# Mutating a minibinder against a Variovorax protein

The target is a predicted ester cyclase from an unclassified Variovorax, and the sequence shown may be one domain of it.

Target sequence: MNGSEEMFDRADANAAVVMKLYEECLNQKNFSVAEALIAPSLEAPGGRGVEGFLAIIRPLHAAFDPMVFEIEDIIARGDRVVVRWTMRGTHSGFWAGAAPTHKPVQQTAIVIYQLKDGKIAAYWPMVDRLGLAMQLGLVVPGLPA

Starting binder sequence: MRSREEREEEERRLREAIRFLRSILRRSDEESLEKNKEAIKEYFKDDPEVNKAVDAQPTAKPLKDVIYLIMAKLYRRLRER

Predicted starting complex, target first:
């Protein structure tokens, strides 16, 4: 690599890949950027690679508009990057069978990404789905947050 | 050892720096290249490594890559504080 690698280590470079995914792909909807950031071998709920990853993103954008992911923490070591994020948006479309409420919502998550050759090759999301469901009135209170 | 107030102030400063850089990313086109470089260098005027890395970038795309790397270092500092 060139002089930028000498200034920054591999973990910084891996974190930068993940930040670019959030800022450009997820927040700005520049989906073509994902081809440079996601390995074809990635296994996602929507299938493999970029297409599989974007298939999980589209329903979120359809249900919550505007929607912004903010990185609260990002920790990179070795080939792993851990992100804690907050998503903020407006419930403007159908979500989990619920008609739009037009209320502001907030959801948190922690995601572990594994990178190979500068691309995301695996990930393990833990998303606070209960917290979002409670905000939308889909769950009876009695389960602490 | 720093007080809780000093740690909270440093965290706020680092998060403000990250937000500043994010705002640059959202307007990083070739027409804004030199304006963006100048803004980053002024914001980080006491950091010659950042200034050198920013100056070296010939176009908006590699400048954005450097901005992400600077943000990664700022997040590392948050963990150390």
């Amino acid at each position: 690599m060139n002089g930028s690698e000498e200034m920054f280590d591999r973990a910084d470079a891996n974190a930068a890949v993940v930040m670019k995914l959030y800022e450009e792909c997820l927040n700005q909807k520049n989906f073509s950027v994902a081809e440079a950031l996601i390995a074809p071998s990635l296994e996602a709920p929507g299938g493999r690679g970029v297409e599989g990853f974007l298939a999980i993103i589209r329903p979120l954008h359809a249900a919550f508009d505007p929607m912004v992911f903010e990185i609260e923490d990002i920790i990179a070591r070795g080939d792993r990057v851990v992100v804690r994020w907050t998503m903020r948006g407006t419930h403007s479309g159908f979500w989990a069978g619920a008609a739009p409420t037009h209320k502001p919502v907030q959801q948190t998550a922690i995601v572990i990404y594994q990178l190979k050759d500068g691309k995301i090759a695996a990930y393990w999301p833990m998303v606070d789905r209960l917290g979002l469901a409670m905000q939308l009135g889909l769950v009876v209170p009695g389960l602490p947050a | 050892m720093r007080s809780r107030e000093e740690r909270e102030e440093e965290e706020r400063r680092l998060r403000e720096a990250i937000r500043f850089l994010r705002s640059i990313l959202r307007r990083s086109d070739e027409e804004s290249l030199e304006k963006n470089k100048e803004a980053i260098k002024e914001y980080f005027k006491d950091d010659p490594e950042v200034n050198k890395a920013v100056d070296a970038q010939p176009t908006a795309k590699p400048l954005k890559d450097v901005i992400y790397l600077i943000m990664a270092k700022l997040y590392r500092r948050l963990r150390e504080r």

All structures and outcomes here are in silico predictions, with none measured in the laboratory.

## Helix 4 and the target's helical face

The first mutant combined S28V, in a binder loop, with A72G, in helix 4, and its predicted binding was stronger than that of the starting design. Position 28 made no lasting contact with the target as either residue. A72 had rested against the target's D12, whereas glycine only grazed D12, A15 and M19. Removing the methyl group may have eased a tight fit, but the contacts did not explain the gain, and neither mutation was tested alone. This mutant became the reference, the design to be mutated and compared against next.

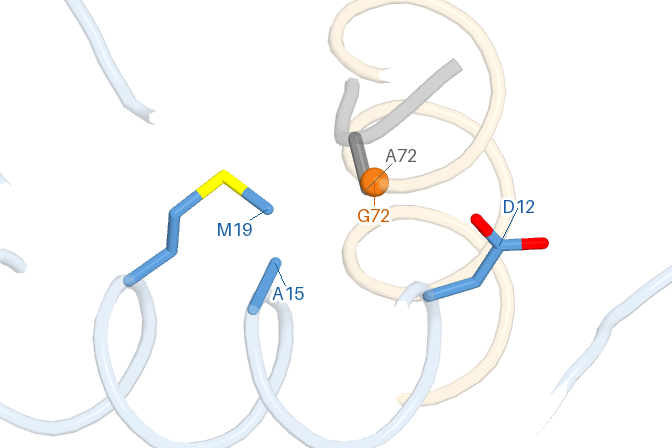
A72G beside the target's D12, A15 and M19, with the old side chain in gray, the new one in orange and target residues in blue. These views use one predicted model apiece and draw its polar contacts as dashes; the description keeps to bonds found in a majority of the models.

K61W, in helix 4, gave a far poorer predicted binder. The lysine had sat near the target's K20, a pairing of like charges, and the tryptophan lay against the target's E24 instead. That looked like a useful exchange, but the binder's V50 lost contact with the target's M7, and its L69 with the target's A16. The bulky ring may have shifted how the binder sat, and the reference was kept.

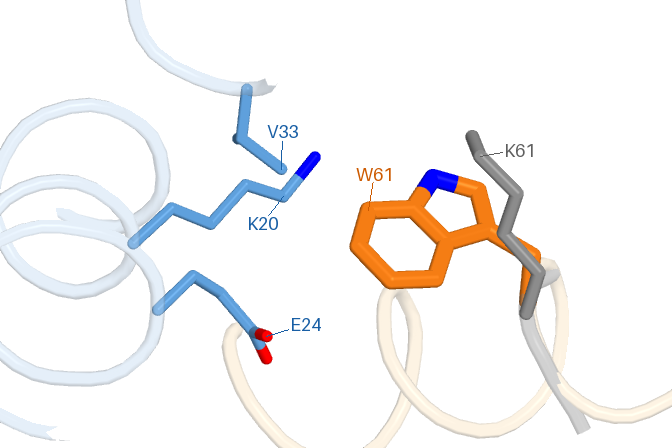
K61W with the target's K20, E24 and V33.

Pairing E49Q in helix 3 with R76K in helix 4 left predicted binding about the same. Position 49 touched the target's M7 with or without its charge. R76 had formed salt bridges with the target's D9 and D12, while lysine kept only the one to D12. The binder's K73 also began to pair with D12, which may have compensated. Neither mutation was carried forward.

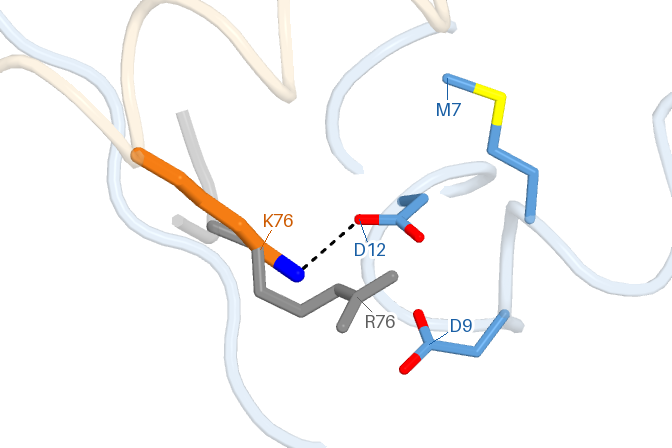
R76K with the target's M7, D9 and D12.

## Contacts from helices 1, 3 and 4

With R26G, in helix 1, predicted binding was weaker. The arginine had formed salt bridges with the target's E23 and E70, and glycine made no persistent contact. Losing a positive charge beside these acids was the likely cost, though glycine also tends to destabilize a helix. R26 stayed.

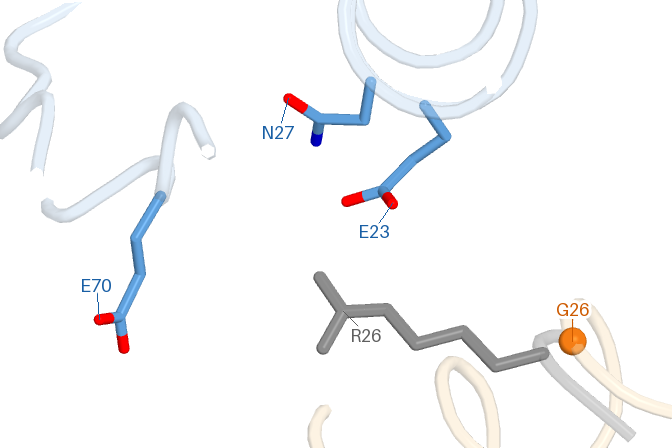
R26G with the target's E23, N27 and E70.

The L69V mutant, changed in helix 4, was a poorer predicted binder than the reference. Leucine had reached across a nonpolar patch made of the target's F8, A13 and A16, but valine touched only F8. Valine is a carbon shorter and branches close to the backbone, so it probably left part of the patch uncovered. The leucine was retained.

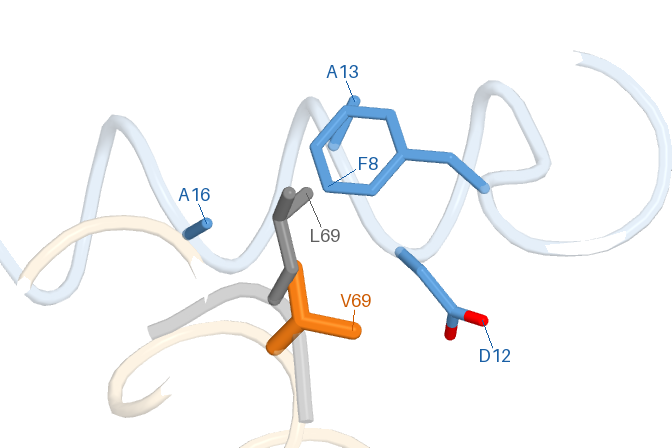
L69V with the target's F8, D12, A13 and A16.

K52I, in helix 3, weakened predicted binding. The lysine had no regular partner on the target, and isoleucine merely brushed the target's M1. Meanwhile the binder's V50 came away from the target's M7, and its L69 from the target's A13 and A16. The loss may therefore have been indirect, with the new hydrophobic group burying too little to offset it. The reference stood.

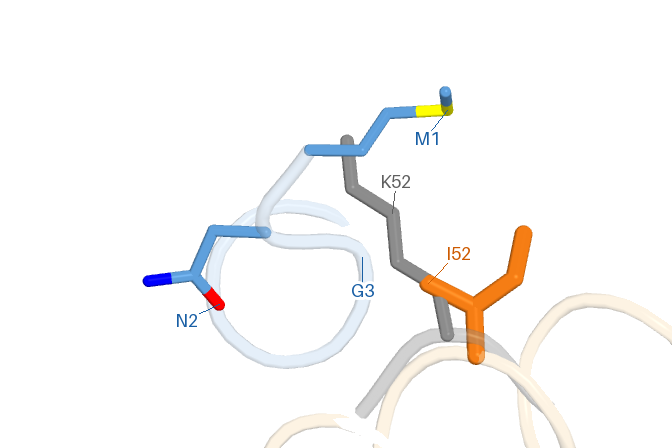
K52I near the target's M1, N2 and G3.

For D65K, in helix 4, predicted binding was much weaker. The aspartate had formed a salt bridge with the target's K20, while lysine found no stable partner. Reversing the charge probably turned attraction into repulsion, in a region where the binder's K61 already lay close to the same target lysine. D65 was kept.

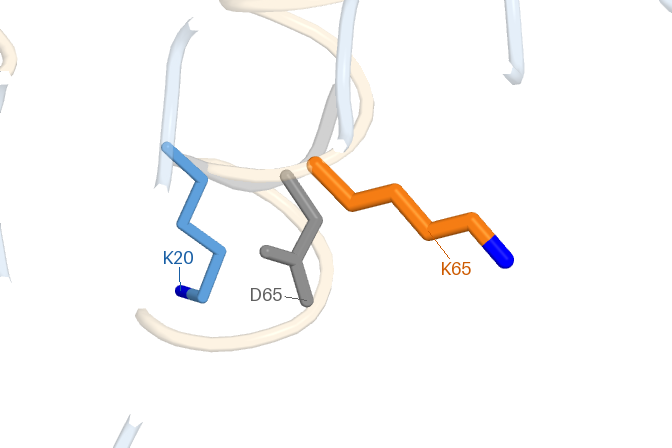
D65K with the target's K20.

## The end of helix 4 and its tyrosines

R79Q, near the end of helix 4, made a better predicted binder. Both side chains lay against the target's I75, but arginine had hydrogen-bonded to the backbone of the target's A76, and glutamine bonded to that of I74. The shorter, neutral amide may have suited this stretch of target strand better. The binder's R15 also gained a salt bridge with the target's D73. R79Q joined the reference.

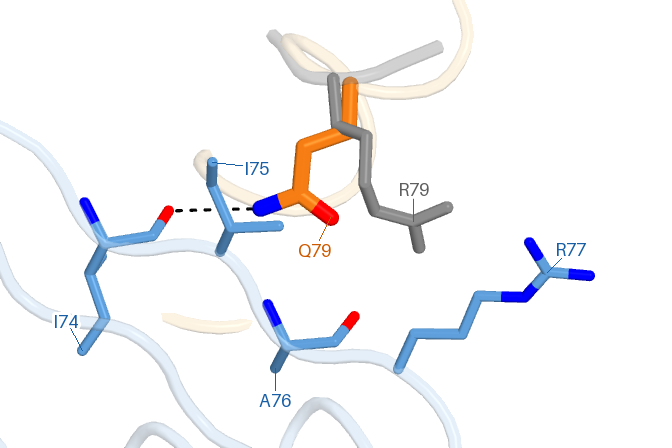
R79Q with the target's I74, I75, A76 and R77.

The next mutant carried Y68R and L69I, neighbors in helix 4, and its predicted binding was far weaker. In the reference, Y68 spread over the target's A16, M19, K20, E23 and E24 and hydrogen-bonded to E24, while L69 covered the target's F8, A13 and A16. The mutant could not be placed reliably on the target, so its new contacts were unknown. Both mutations altered broad packing contacts, and their effects could not be separated. Neither was kept.

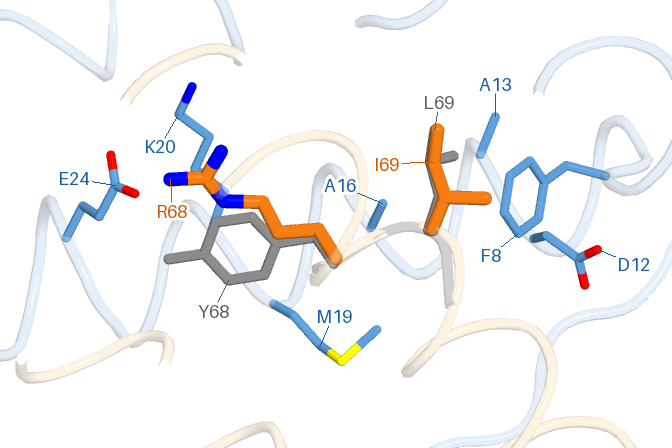
Y68R and L69I, laid onto the earlier design's pose, with the target's F8, A13, A16, M19, K20 and E24.

Combining K61R with Y68R also produced a much poorer predicted binder. Again, no trustworthy arrangement of the complex emerged. Arginine at 61 preserved the positive charge that had been near the target's K20, and arginine at 68 replaced a flat ring with yet more positive charge. Lost packing and added repulsion were both plausible causes, and the reference was unchanged.

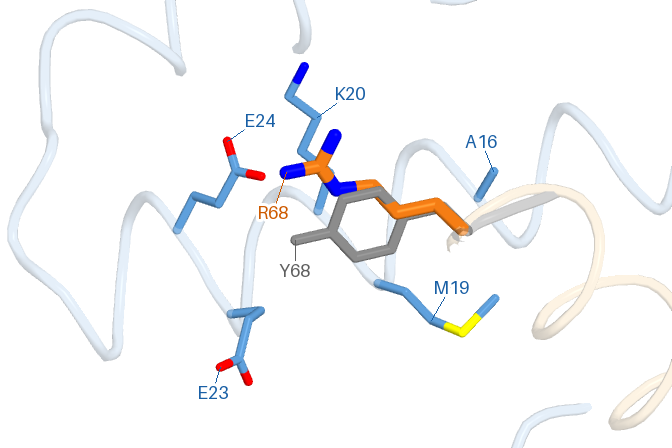
Y68R, laid onto the earlier design's pose, with the target's A16, M19, K20, E23 and E24.

Predicted binding was weaker with Y75M, further along helix 4. Tyrosine had lain against the target's M19 and I74, and methionine touched both of these as well as the target's D73. Reaching more residues thus did not make a better fit. A rigid aromatic ring may have filled this space between target helix and strand better than a flexible chain did. Y75 remained.

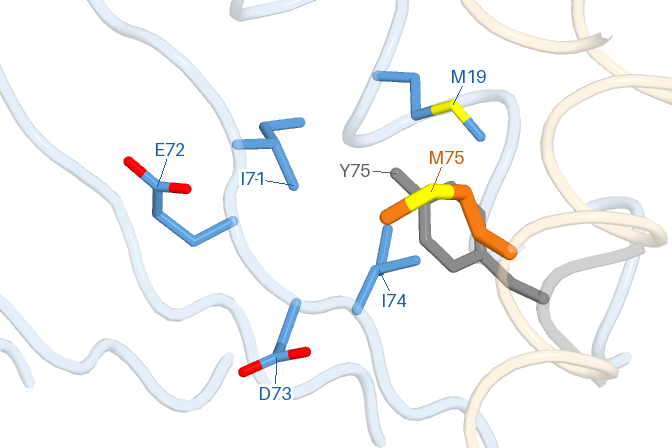
Y75M with the target's M19, I71, E72, D73 and I74.

D65Q together with Y68R, both in helix 4, left predicted binding far weaker. The binding geometry was too uncertain to read contacts from. The mutant lacked both the acid that had paired with the target's K20 and the ring that had lain across it, and it was set aside. Y68R was common to every mutant that had lost a reliable placement, which suggested that the tyrosine mattered, although this mutation was never tested alone.

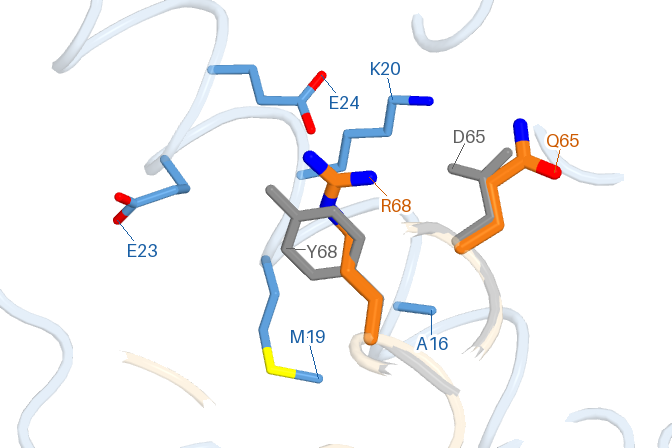
Y68R and D65Q, laid onto the earlier design's pose, with the target's A16, M19, K20, E23 and E24.

## Helix 1 and the second half of helix 4

A mutant with R22L in helix 1 and G72S in helix 4 was a better predicted binder. R22 had only skimmed the target's I71, whereas leucine settled against the target's E23, presumably along the nonpolar part of its side chain. Serine turned the faint contacts of G72 into close packing and a hydrogen bond with the target's D12, staying small while offering the acid a hydroxyl. Either mutation could have supplied the gain, and both entered the reference.

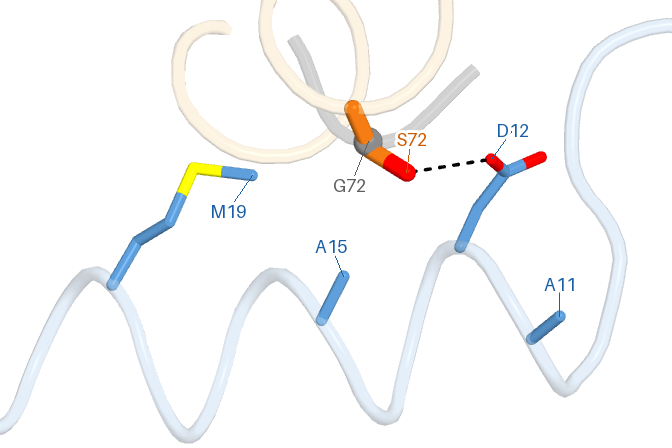
G72S with the target's A11, D12, A15 and M19.

L69F, in helix 4, made predicted binding weaker. Phenylalanine kept the leucine's contacts with the target's F8, D12 and A16 and added A13, but the binder's neighboring I70 lost touch with F8. The ring may have crowded the patch. Since the smaller valine had also fared worse, the site seemed to prefer leucine's size and shape, and L69 stayed.

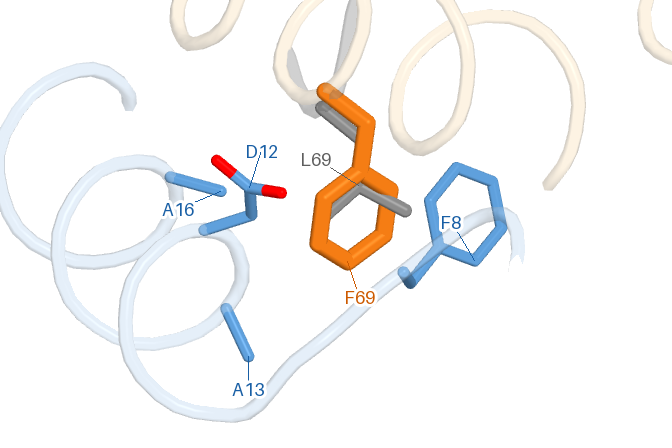
L69F with the target's F8, D12, A13 and A16.

With S23R in helix 1 and Y75W in helix 4, predicted binding was essentially unchanged. Binder position 23 did not engage the target before or after. Tryptophan retained the tyrosine's contacts with the target's M19, D73 and I74 and reached E72, but gave up the packing and backbone hydrogen bond to I71. The binder's S72 also traded its hydrogen bond to the side chain of the target's D12 for bonds to the target backbone. These exchanges may have balanced out, and the reference was retained.

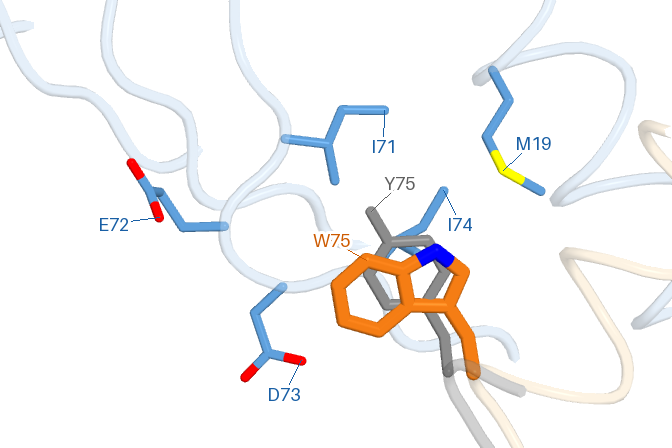
Y75W with the target's M19, I71, E72, D73 and I74.

L69F returned alongside K73E, also in helix 4, giving a far poorer predicted binder. F69 covered the same target residues as before. K73 had lain against the target's M7, F8 and D12, with a hydrogen bond to the M7 backbone and a salt bridge to D12, and glutamate held none of these. Because L69F alone had cost less, the extra loss pointed to K73E, probably through those missing contacts and repulsion from the target's D12. Both mutations were dropped.

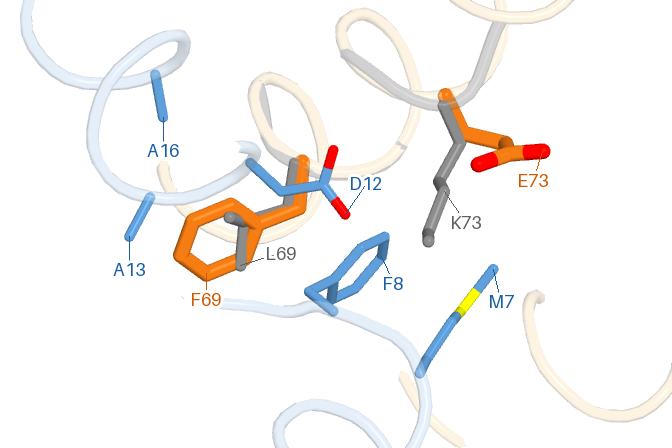
L69F and K73E with the target's M7, F8, D12, A13 and A16.

The L25F mutant, changed in helix 1, had weaker predicted binding. Leucine had made only glancing contact with the target's Q28. Phenylalanine pressed against the target's E23 and E24, while the binder's L69 lost contact with the target's A16. As with K61W, a large ring added near E24 may have disturbed the fit elsewhere. L25 was kept.

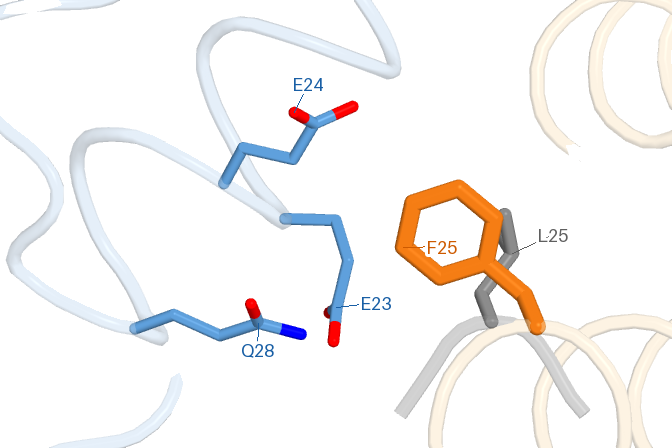
L25F with the target's E23, E24 and Q28.

R2K, in the binder's N-terminal loop, was paired with Y75W, and the mutant was neither a better nor a poorer predicted binder. Position 2 had no consistent target contact in either form. Tryptophan lay against the target's M19 and the strand from I71 to I74, again without the tyrosine's hydrogen bond to I71. The site appeared to accept either aromatic residue, and the reference did not change.

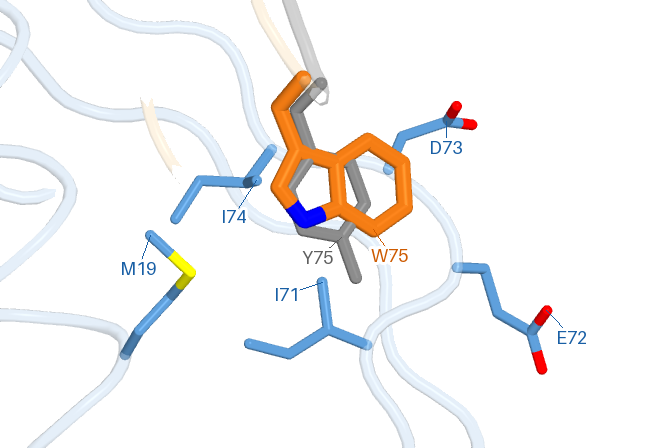
Y75W with the target's M19, I71, E72, D73 and I74.

## What the interface favors

The best design was the reference reached with R22L and G72S. It differed from the start by R22L, S28V, A72S and R79Q, had a confidently modelled interface, and was a far better predicted binder.

Final binder sequence: MRSREEREEEERRLREAIRFLLSILRRVDEESLEKNKEAIKEYFKDDPEVNKAVDAQPTAKPLKDVIYLIMSKLYRRLQER

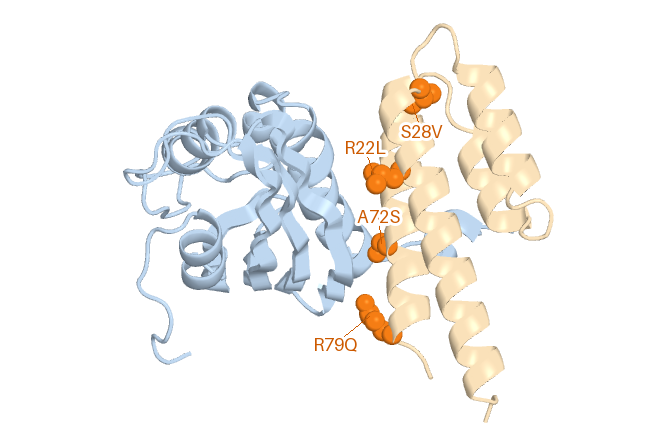
The whole final complex, with the target in pale blue, the binder in pale orange and the side chains that differ from the start as orange spheres.

The predictions favored a binder whose helix 4 carried most of the interface through closely fitted side chains. They supported tyrosine at 68 over the target's A16 to E24, leucine at 69 against the target's F8 and A16, and tyrosine or tryptophan at 75 between the target's M19 and I74. Glutamine was preferred to arginine at 79, where it bonded to the target's strand. Serine at 72, facing the target's D12, and leucine at 22, against the target's E23, were favored as a pair.

Around this packing, the predictions favored complementary charges: the binder's D65 for the target's K20, K73 and a basic residue at 76 for the target's D12, and R26 for the target's E23. They argued against reversing the charge at 65 or 73, removing the arginine at 26, or placing arginine at 68, at least in the combinations tried. They also disfavored valine or phenylalanine at 69, methionine at 75, and new hydrophobic bulk at 25, 52 or 61, even where it added contact with the target.